Side-chain preferences of a minibinder for a bacterial Imm33-like protein

The target was a bacterial Imm33-like domain-containing protein. The site ran across several strands, their surrounding loops and the C-terminal tail, mixing aromatic and aliphatic patches with many acidic side chains. All structures and binding outcomes here were computed, and none was measured.

Target sequence: MEDSEVIRKQRTVCHRYSARFEPAAAGLKVGIARNVREGILPINGLRHPPAGNTTGWYIWAGEELSEDPDFFYPLHVEHLGEWCPEVLRFLGLPPGWRFLIAGDYEDAWEDQSLIDV

Starting binder sequence: MSEAERREKEFLRLVFGVAQHLFFGGPVDEAVLEGIREALRAAGEPTDLSPEELIRRQRELGARLFLRFFQARWRRRRERKRRR

Predicted complex (target, then binder):
């Protein structure tokens, strides 16, 4: 996916949900669960305030998280399109935001529990 | 916001902040280890442990709390959204 096309889609999503645009740099990392490649829905994302050189994003599939501490794997943003291209347009949402997608369904919102304190 | 709510949010910020730092390969110095001890103590776990054990328990605590507080029930959200 072209970088300029991805950025345009990210700005569109931010505008749709009335969020400021805060891009996730390609050289930074997200946490991603392997189950995003298994056809499980919905795809979830949430963005913690980043610490250091991370994006703060965590991405997984399904309604159930795992208590396995190895459930998430670090992945550079530049490789995310190979794993789960449908999430790329949401990565411009700022810390404190979450999204859910499933086919034509999408929802995004600010979760105060991520940014309060 | 109640005092109990403030303490819970402060606890979660500590746990998830340390978890993010460790997950992405941040350095483990004494400040990080003390942050882990504080989080484990608040969770009622022992803290007189080796750095390796502190890190392992922190990773388990972070995963458990991440599940508890951030699992989304999209069917419920989808249903509520459709009613609007």
């Amino acid at each position: 996916m072209e970088d300029s096309e991805v950025i345009r889609k990210q700005r569109t999503v931010c505008h749709r949900y009335s969020a400021r645009f805060e891009p996730a740099a390609a050289g930074l990392k997200v946490g991603i669960a392997r189950n995003v490649r298994e056809g499980i829905l919905p795809i979830n994302g949430l963005r913690h305030p980043p610490a250091g050189n991370t994006t703060g994003w965590y991405i997984w599939a399904g309604e159930e998280l795992s208590e396995d501490p190895d459930f998430f794997y670090p992945l550079h943003v530049e490789h995310l399109g190979e794993w789960c291209p449908e999430v790329l347009r949401f990565l411009g949402l700022p810390p404190g935001w979450r999204f859910l997608i499933a086919g034509d369904y999408e929802d995004a919102w600010e979760d105060q529990s991520l940014i309060d304190v | 916001m109640s005092e109990a709510e403030r303490r819970e949010k402060e606890f979660l910020r500590l746990v998830f902040g340390v978890a993010q730092h460790l997950f992405f390969g941040g350095p483990v110095d004494e400040a990080v280890l003390e942050g882990i001890r504080e989080a484990l103590r608040a969770a009622g776990e022992p803290t007189d442990l080796s750095p390796e054990e502190l890190i392992r328990r922190q990773r388990e605590l972070g995963a458990r709390l991440f599940l508890r507080f951030f699992q989304a029930r999209w069917r419920r959200r989808r249903e509520r959204k459709r009613r609007r």

The 84-residue binder met the target with its first and third helices. Helix 1 stretched from the target's tail to a patch around target Phe72, while helix 3 laid Phe66, Phe70 and Trp74 across the strands and neighbouring loops. Each variant was made from, and compared with, the best binder up to that point, called the parent sequence.

Arg13Ser shortened a helix 1 arginine that rested against Val117, the target's terminal residue. Predicted binding was essentially unchanged, and the mutation was not kept. Serine hardly reached the valine, but binder Phe16 now touched it, which may have compensated.

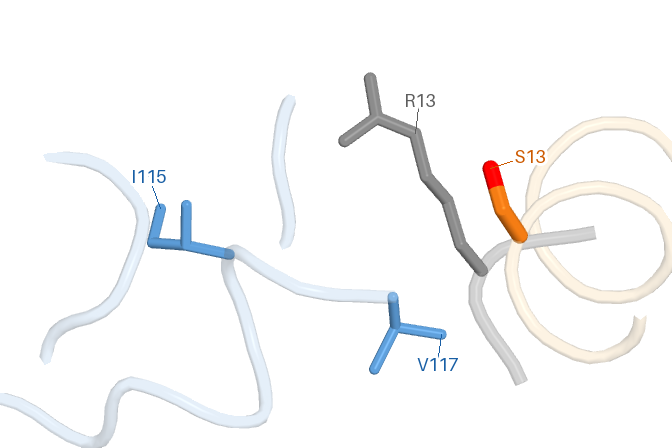
Arg13Ser beside target Ile115 and Val117, with the old side chain in gray, the new one in orange and target residues in blue. The close-ups each come from a single predicted structure, whose polar contacts are dashed; the discussion ignores those that don't recur across predictions.

Phe23Leu, Phe69Tyr and Arg73Ser came together. Phe23, in helix 1, lay against target Gly31, Phe72, Tyr73 and Pro74, whereas the two helix 3 residues had no consistent partner. The variant was a far better predicted binder and became the parent sequence. Leu23 met target Tyr58, Phe72 and Tyr73, Tyr69 leaned on target Ser113 and Val117, and Ser73 hydrogen-bonded to target Asp111. A better fit among the aromatic rings and a new hold near the tail could both have helped, though this variant did not separate them.

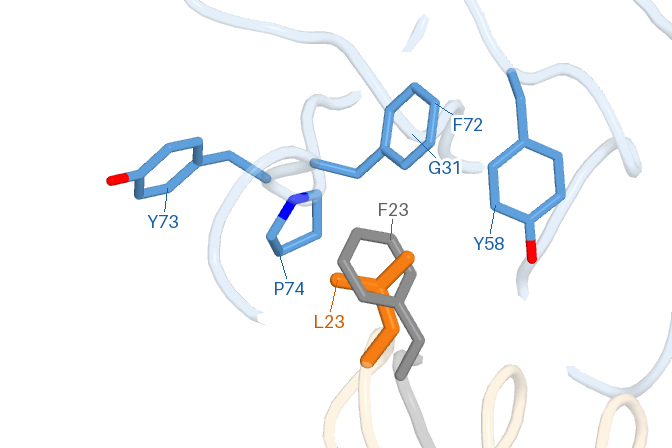
Phe23Leu among target Gly31, Tyr58, Phe72, Tyr73 and Pro74.

Tyr69Gln and Ser73Ala removed the ring lying on target Ser113 and Val117 and the hydroxyl bonded to target Asp111. The modelled interface deteriorated sharply. Gln69 hydrogen-bonded to target Ser113 but no longer covered the valine, and Ala73 only grazed target Arg98 and Trp109. The lost ring, the lost bond to the aspartate, or both could have been responsible.

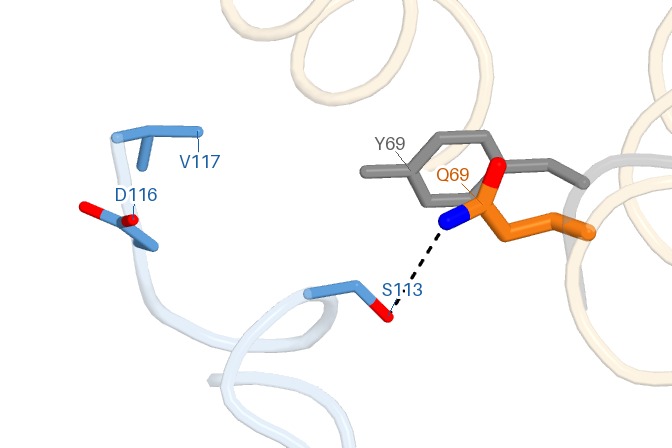
Tyr69Gln next to target Ser113, Asp116 and Val117.

Gln20Leu replaced a helix 1 amide that hydrogen-bonded to the target backbone at Pro49 and Ala51 and touched target Thr54. This variant was expected to be a much weaker binder. Leucine found target Tyr58, but its side chain cannot form hydrogen bonds, and the nonpolar contact apparently did not make up for releasing the loop.

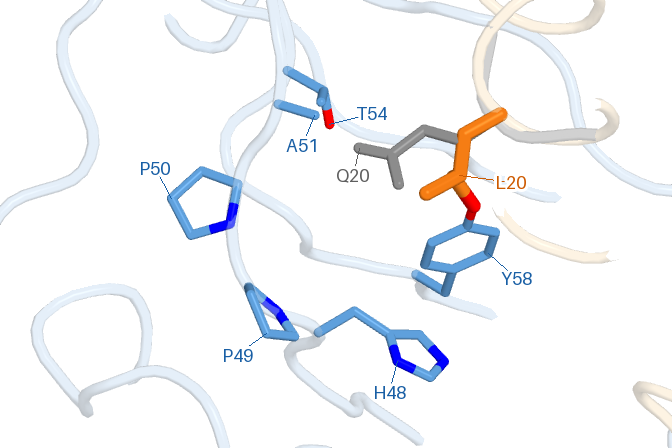
Gln20Leu with target Pro49, Ala51, Thr54 and Tyr58.

Leu12Phe, Gln71Thr and Trp74Gln altered both binding helices. Leu12 touched target Val117, and Gln71 bonded to the backbone of target Glu63 and Leu65. Trp74 hydrogen-bonded to target Asn44 and lay against target Glu63, Leu100 and Trp109. The combination ranked far worse. Phe12 added a contact with target His48, but neither Thr71 nor Gln74 engaged the target consistently, so a loosened helix 3 was the likely cause.

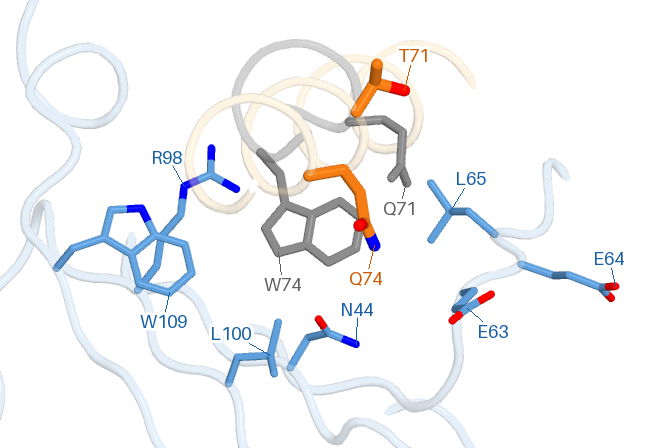
Trp74Gln and Gln71Thr facing target Asn44, Glu63, Leu65, Leu100 and Trp109.

Phe24Tyr was combined with Arg59Leu and Arg77Leu. Phe24, in helix 1, sat among target Lys29, Val30, Gly31, Thr54 and Pro74. In helix 3, Arg59 bonded to the backbone of target Pro69 and formed a salt bridge with target Asp70, while Arg77 lay on target Trp109. The variant ranked far worse, and it could not be placed reliably on the target. With no contacts to inspect, a crowded hydroxyl at position 24 and the loss of the arginine interactions remained only possibilities.

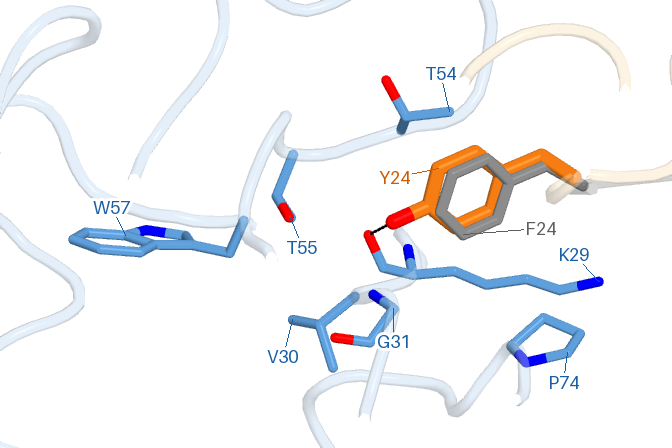
Phe24Tyr near target Lys29, Val30, Gly31, Thr54 and Pro74.

Arg59Thr, Phe66Tyr and Gln71Asn all fell in helix 3. Arg59 paired with target Asp70, Phe66 nestled among target Leu46, Tyr58, Leu65 and Phe72, and Gln71 held the backbone of the target's acidic loop. Predicted binding stayed about level, and the parent sequence was retained. Thr59 lost the salt bridge, Tyr66 gained a hydrogen bond to target His48, and Asn71 still bonded to the backbone of target Leu65. Gains and losses may have cancelled.

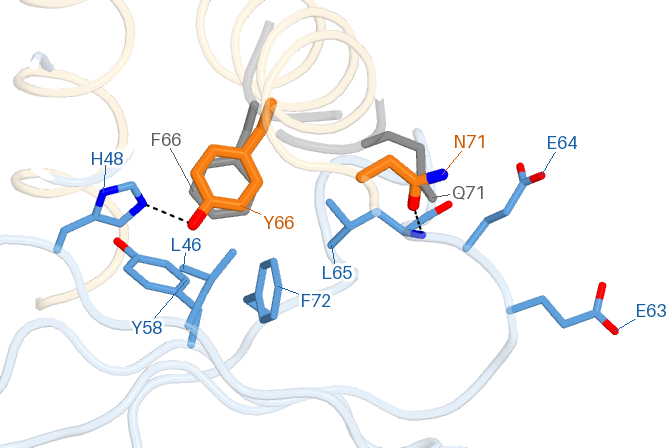
Phe66Tyr and Gln71Asn with target His48, Tyr58, Glu64, Leu65 and Phe72.

Leu23Phe restored the starting residue where leucine touched target Tyr58, Phe72 and Tyr73. Predicted binding was greatly reduced. The ring regained target Gly31 and Pro74 but lost target Tyr58, with no contact changes elsewhere. This single mutation showed that Leu23 mattered in its own right, probably because its shape suited the patch better than a larger, flat ring.

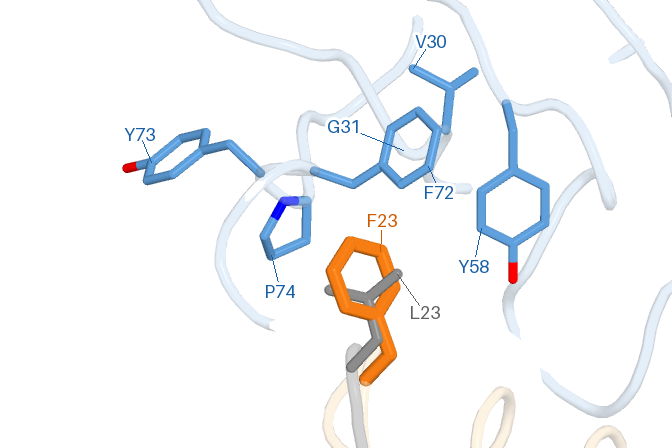
Leu23Phe against target Gly31, Tyr58, Phe72, Tyr73 and Pro74.

Leu23Ile changed the same leucine on the aromatic patch, while Arg64Ser replaced a helix 3 arginine that only brushed target Glu67. The result was a poorer predicted binder. Ser64 remained just as peripheral, and Ile23 made only glancing contact with target Tyr58, Phe72 and Pro74. Isoleucine branches closer to the backbone, which may have kept it from filling the same space.

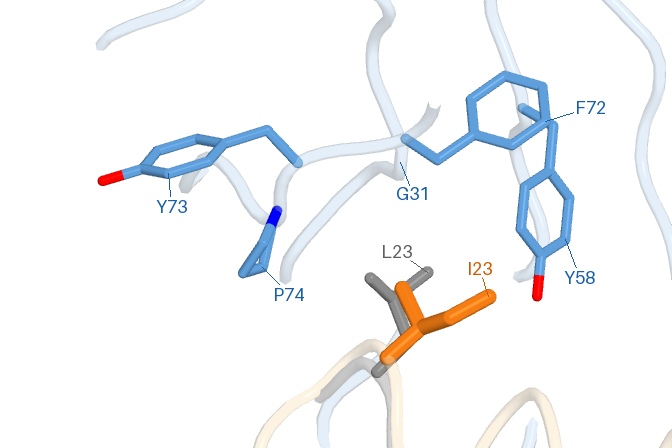
Leu23Ile beside target Tyr58, Phe72, Tyr73 and Pro74.

Leu67Ala trimmed a helix 3 side chain lying along target Leu65, Ser66 and Glu67, and Arg77Glu reversed the charge of the residue on target Trp109. The modelled interface improved, and both mutations entered the parent sequence. Ala67 still touched target Leu65 and Glu67, and Glu77 stayed on the tryptophan. Binder Arg64 and Arg68 now engaged target Glu67, the latter through a salt bridge. Alanine may have made room for this, although neither mutation was tried alone.

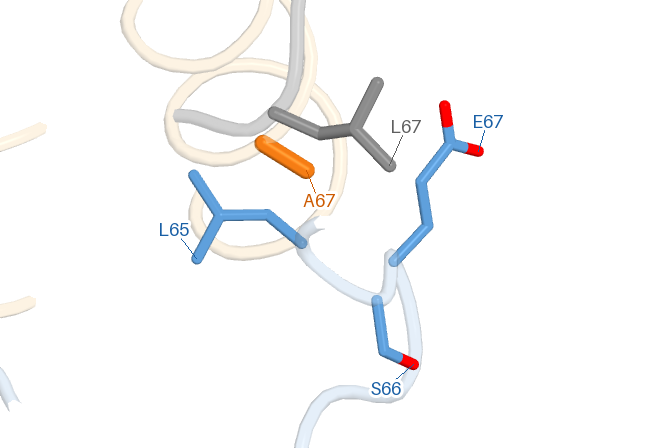
Leu67Ala alongside target Leu65, Ser66 and Glu67.

Leu12Val came with Ser73Glu and Arg78Glu. Leu12 touched target Val117, Ser73 by now hydrogen-bonded to target Arg98, Asp111 and Ser113, and Arg78, further along helix 3, paired with target Glu63. This was a much poorer predicted binder. Val12 kept its contact, but Glu73 sat close to target Asp111 and Glu78 close to target Asp107. Trading favourable polar interactions for repulsion between carboxylates was the likely explanation.

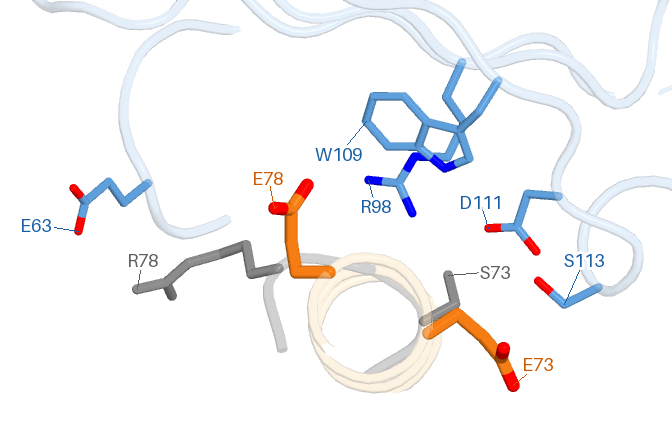
Ser73Glu and Arg78Glu with target Glu63, Arg98, Asp111 and Ser113.

Gln71Met replaced the amide bonded to the backbone of target Glu63 and Leu65. Its companion, Lys81Trp, replaced a lysine near the end of helix 3 that paired with target Asp107 and touched target Trp109. The variant ranked about the same and was not carried forward. Trp81 spread over target Pro42, Glu63, Leu100, Ala102 and Tyr105, while Met71 touched the loop without hydrogen bonding. The new packing may have offset the lost bonds.

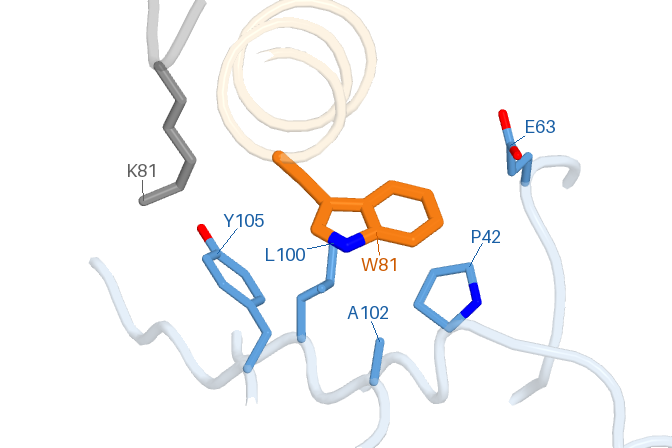
Lys81Trp near target Pro42, Leu100, Ala102 and Tyr105, with the old binder laid onto the new pose.

Gln20Asp and Phe70Arg each introduced a charge. Gln20 touched target Thr54 in this parent sequence, and Phe70, in helix 3, lay against target Leu46, Leu114 and Val117. Predicted binding was reduced. Both new residues hydrogen-bonded to target His48, Asp20 also bonded to target Tyr58, and Arg70 kept the leucine contacts but lost the valine. The cost of partly burying charged groups perhaps outweighed the added bonds.

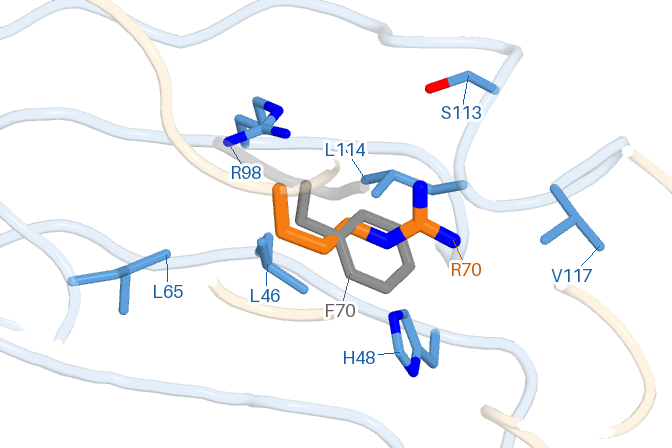
Phe70Arg among target Leu46, His48, Arg98, Leu114 and Val117.

Lys81Tyr, on its own, replaced the lysine beside target Asp107 and Trp109. The variant was expected to be a stronger binder and became the parent sequence. Tyr81 covered target Pro42, Glu63, Leu100, Ala102 and Tyr105, and binder Arg80 took over the salt bridge to target Asp107. The ring apparently added a largely nonpolar patch to the interface without sacrificing the charge pairing.

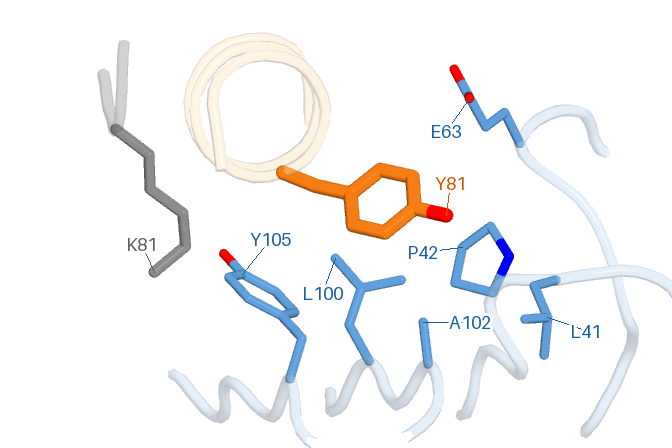
Lys81Tyr near target Pro42, Leu100, Ala102 and Tyr105, with the old binder superimposed on the new pose.

Gln71Leu and Glu77Leu replaced the glutamine bonded to the target's acidic loop and the glutamate on target Trp109. The modelled interface deteriorated greatly. Leu77 kept its contact, but Leu71 scarcely reached the loop, and binder Tyr81 lost target Pro42, Glu63 and Leu100. Removing the bonds at position 71 may have let the end of the helix shift. The earlier methionine had also lacked them, but had at least stayed against the loop.

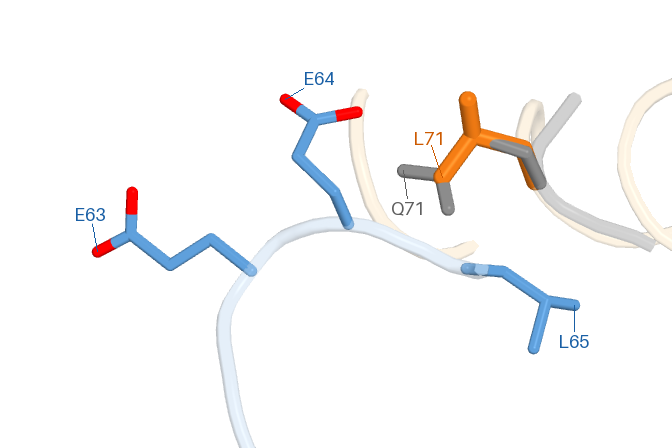
Gln71Leu opposite target Glu63, Glu64 and Leu65.

Ala39Val, Glu77Arg and Tyr81Trp changed a helix 2 residue with no regular target contact, the glutamate on target Trp109, and the tyrosine on the patch around target Leu100. This variant ranked worse. Val39 stayed out of the interface, Arg77 gained a salt bridge to target Asp107, and Trp81 kept the patch while adding target Leu41. These contacts did not explain the decline.

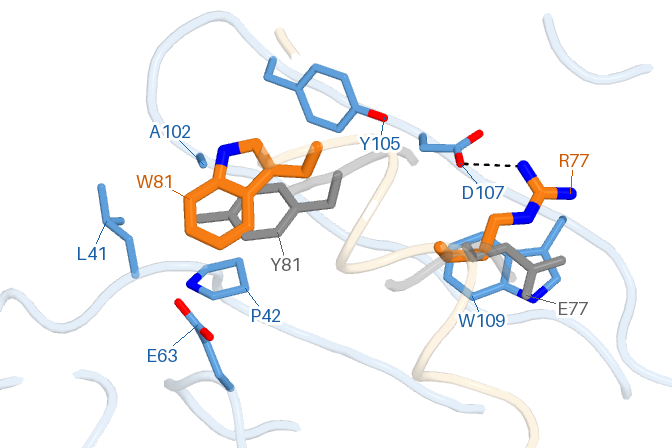
Tyr81Trp and Glu77Arg with target Leu41, Pro42, Tyr105, Asp107 and Trp109.

Leu23Ile returned alongside Ala67Val and Trp74Phe. Leu23 sat on the aromatic patch, Ala67 touched target Leu65 and Glu67, and Trp74 lay against target Glu63, Arg98, Leu100 and Trp109. The variant was expected to be a far weaker binder. Ile23 again made only marginal contact, and Val67 added target Ser66 while binder Arg68 lost its salt bridge. Phe74 kept target Glu63 but exchanged its other partners for target Asn44 and Trp60. Any of the three could have contributed.

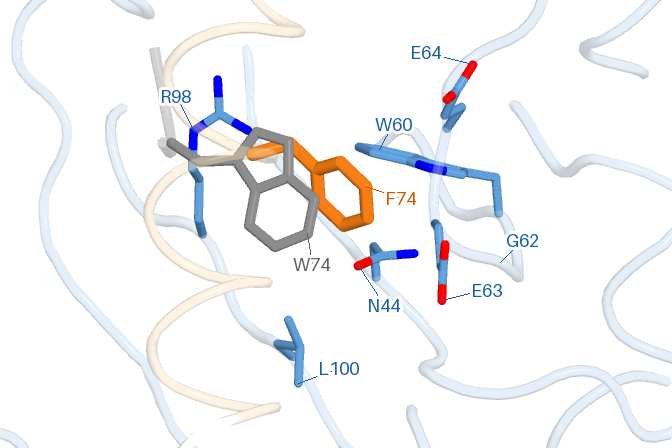
Trp74Phe among target Asn44, Trp60, Glu63, Arg98 and Leu100.

Tyr69Phe removed the hydroxyl from a residue that hydrogen-bonded to the backbone of target Ser113 and rested on that serine and target Val117. Predicted binding was about unchanged, and tyrosine stayed. Phenylalanine lost the bond but touched the same residues, suggesting that the ring mattered more than its hydroxyl.

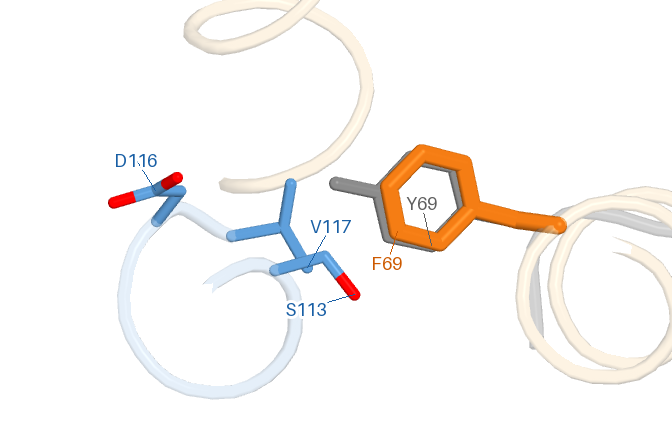
Tyr69Phe beside target Ser113, Asp116 and Val117.

Arg80Lys exchanged the helix 3 residue paired with target Asp107 for another basic one. It ranked about level with the parent sequence and was not kept. Lysine made the same salt bridge, so either positive side chain seemed adequate.

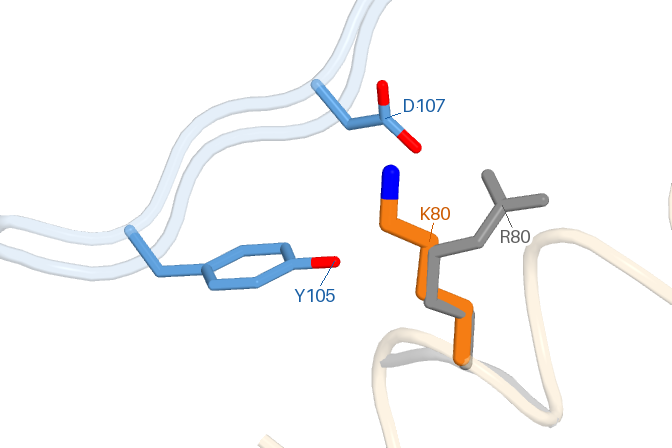
Arg80Lys near target Tyr105 and Asp107.

The best design overall was the Lys81Tyr variant, which also carried Phe23Leu, Leu67Ala, Phe69Tyr, Arg73Ser and Arg77Glu. It was a far better predicted binder than the starting sequence, and its interface was modelled with confidence.

Final binder sequence: MSEAERREKEFLRLVFGVAQHLLFGGPVDEAVLEGIREALRAAGEPTDLSPEELIRRQRELGARLFARYFQASWRRERERYRRR

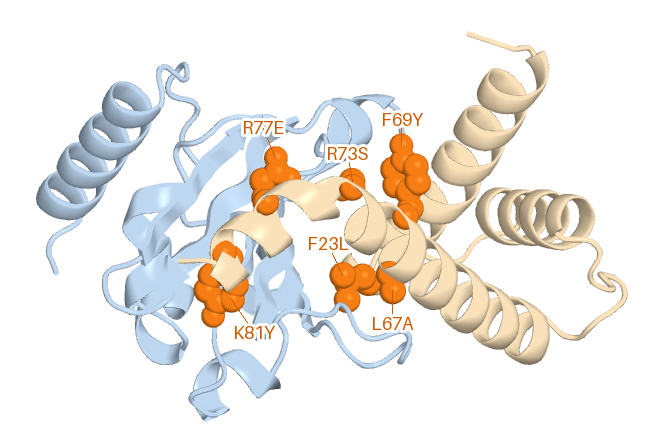
The final complex, with the target in pale blue, the binder in pale orange and side chains that differ from the start as orange spheres.

On binder helix 1, the predictions favoured leucine at position 23, against the target's aromatic patch, and a hydrogen-bonding glutamine at 20, beside the loop around target Ala51. Single mutations supported both. Phe24 was also extensively engaged, whereas position 13 tolerated a small residue.

On helix 3, they favoured tyrosine over lysine at 81, to cover the patch around target Leu100. Either tyrosine or phenylalanine served at 69, and either arginine or lysine at 80. The remaining preferences came from grouped mutations and were less certain: aromatic rings at 66 and 70, tryptophan at 74, a small residue at 67, an amide at 71 to bond to the loop backbone, and serine at 73 beside target Asp111.

The predictions argued against phenylalanine at 23 and leucine at 20, and more tentatively against isoleucine at 23, threonine or leucine at 71, a charge at 70 and smaller residues at 74. Basic side chains generally suited the acidic rim of the site, but charge had to be judged locally. Glutamate was accommodated at 77, against target Trp109, yet appeared best avoided at 73 and 78, where it faced the target's own carboxylates.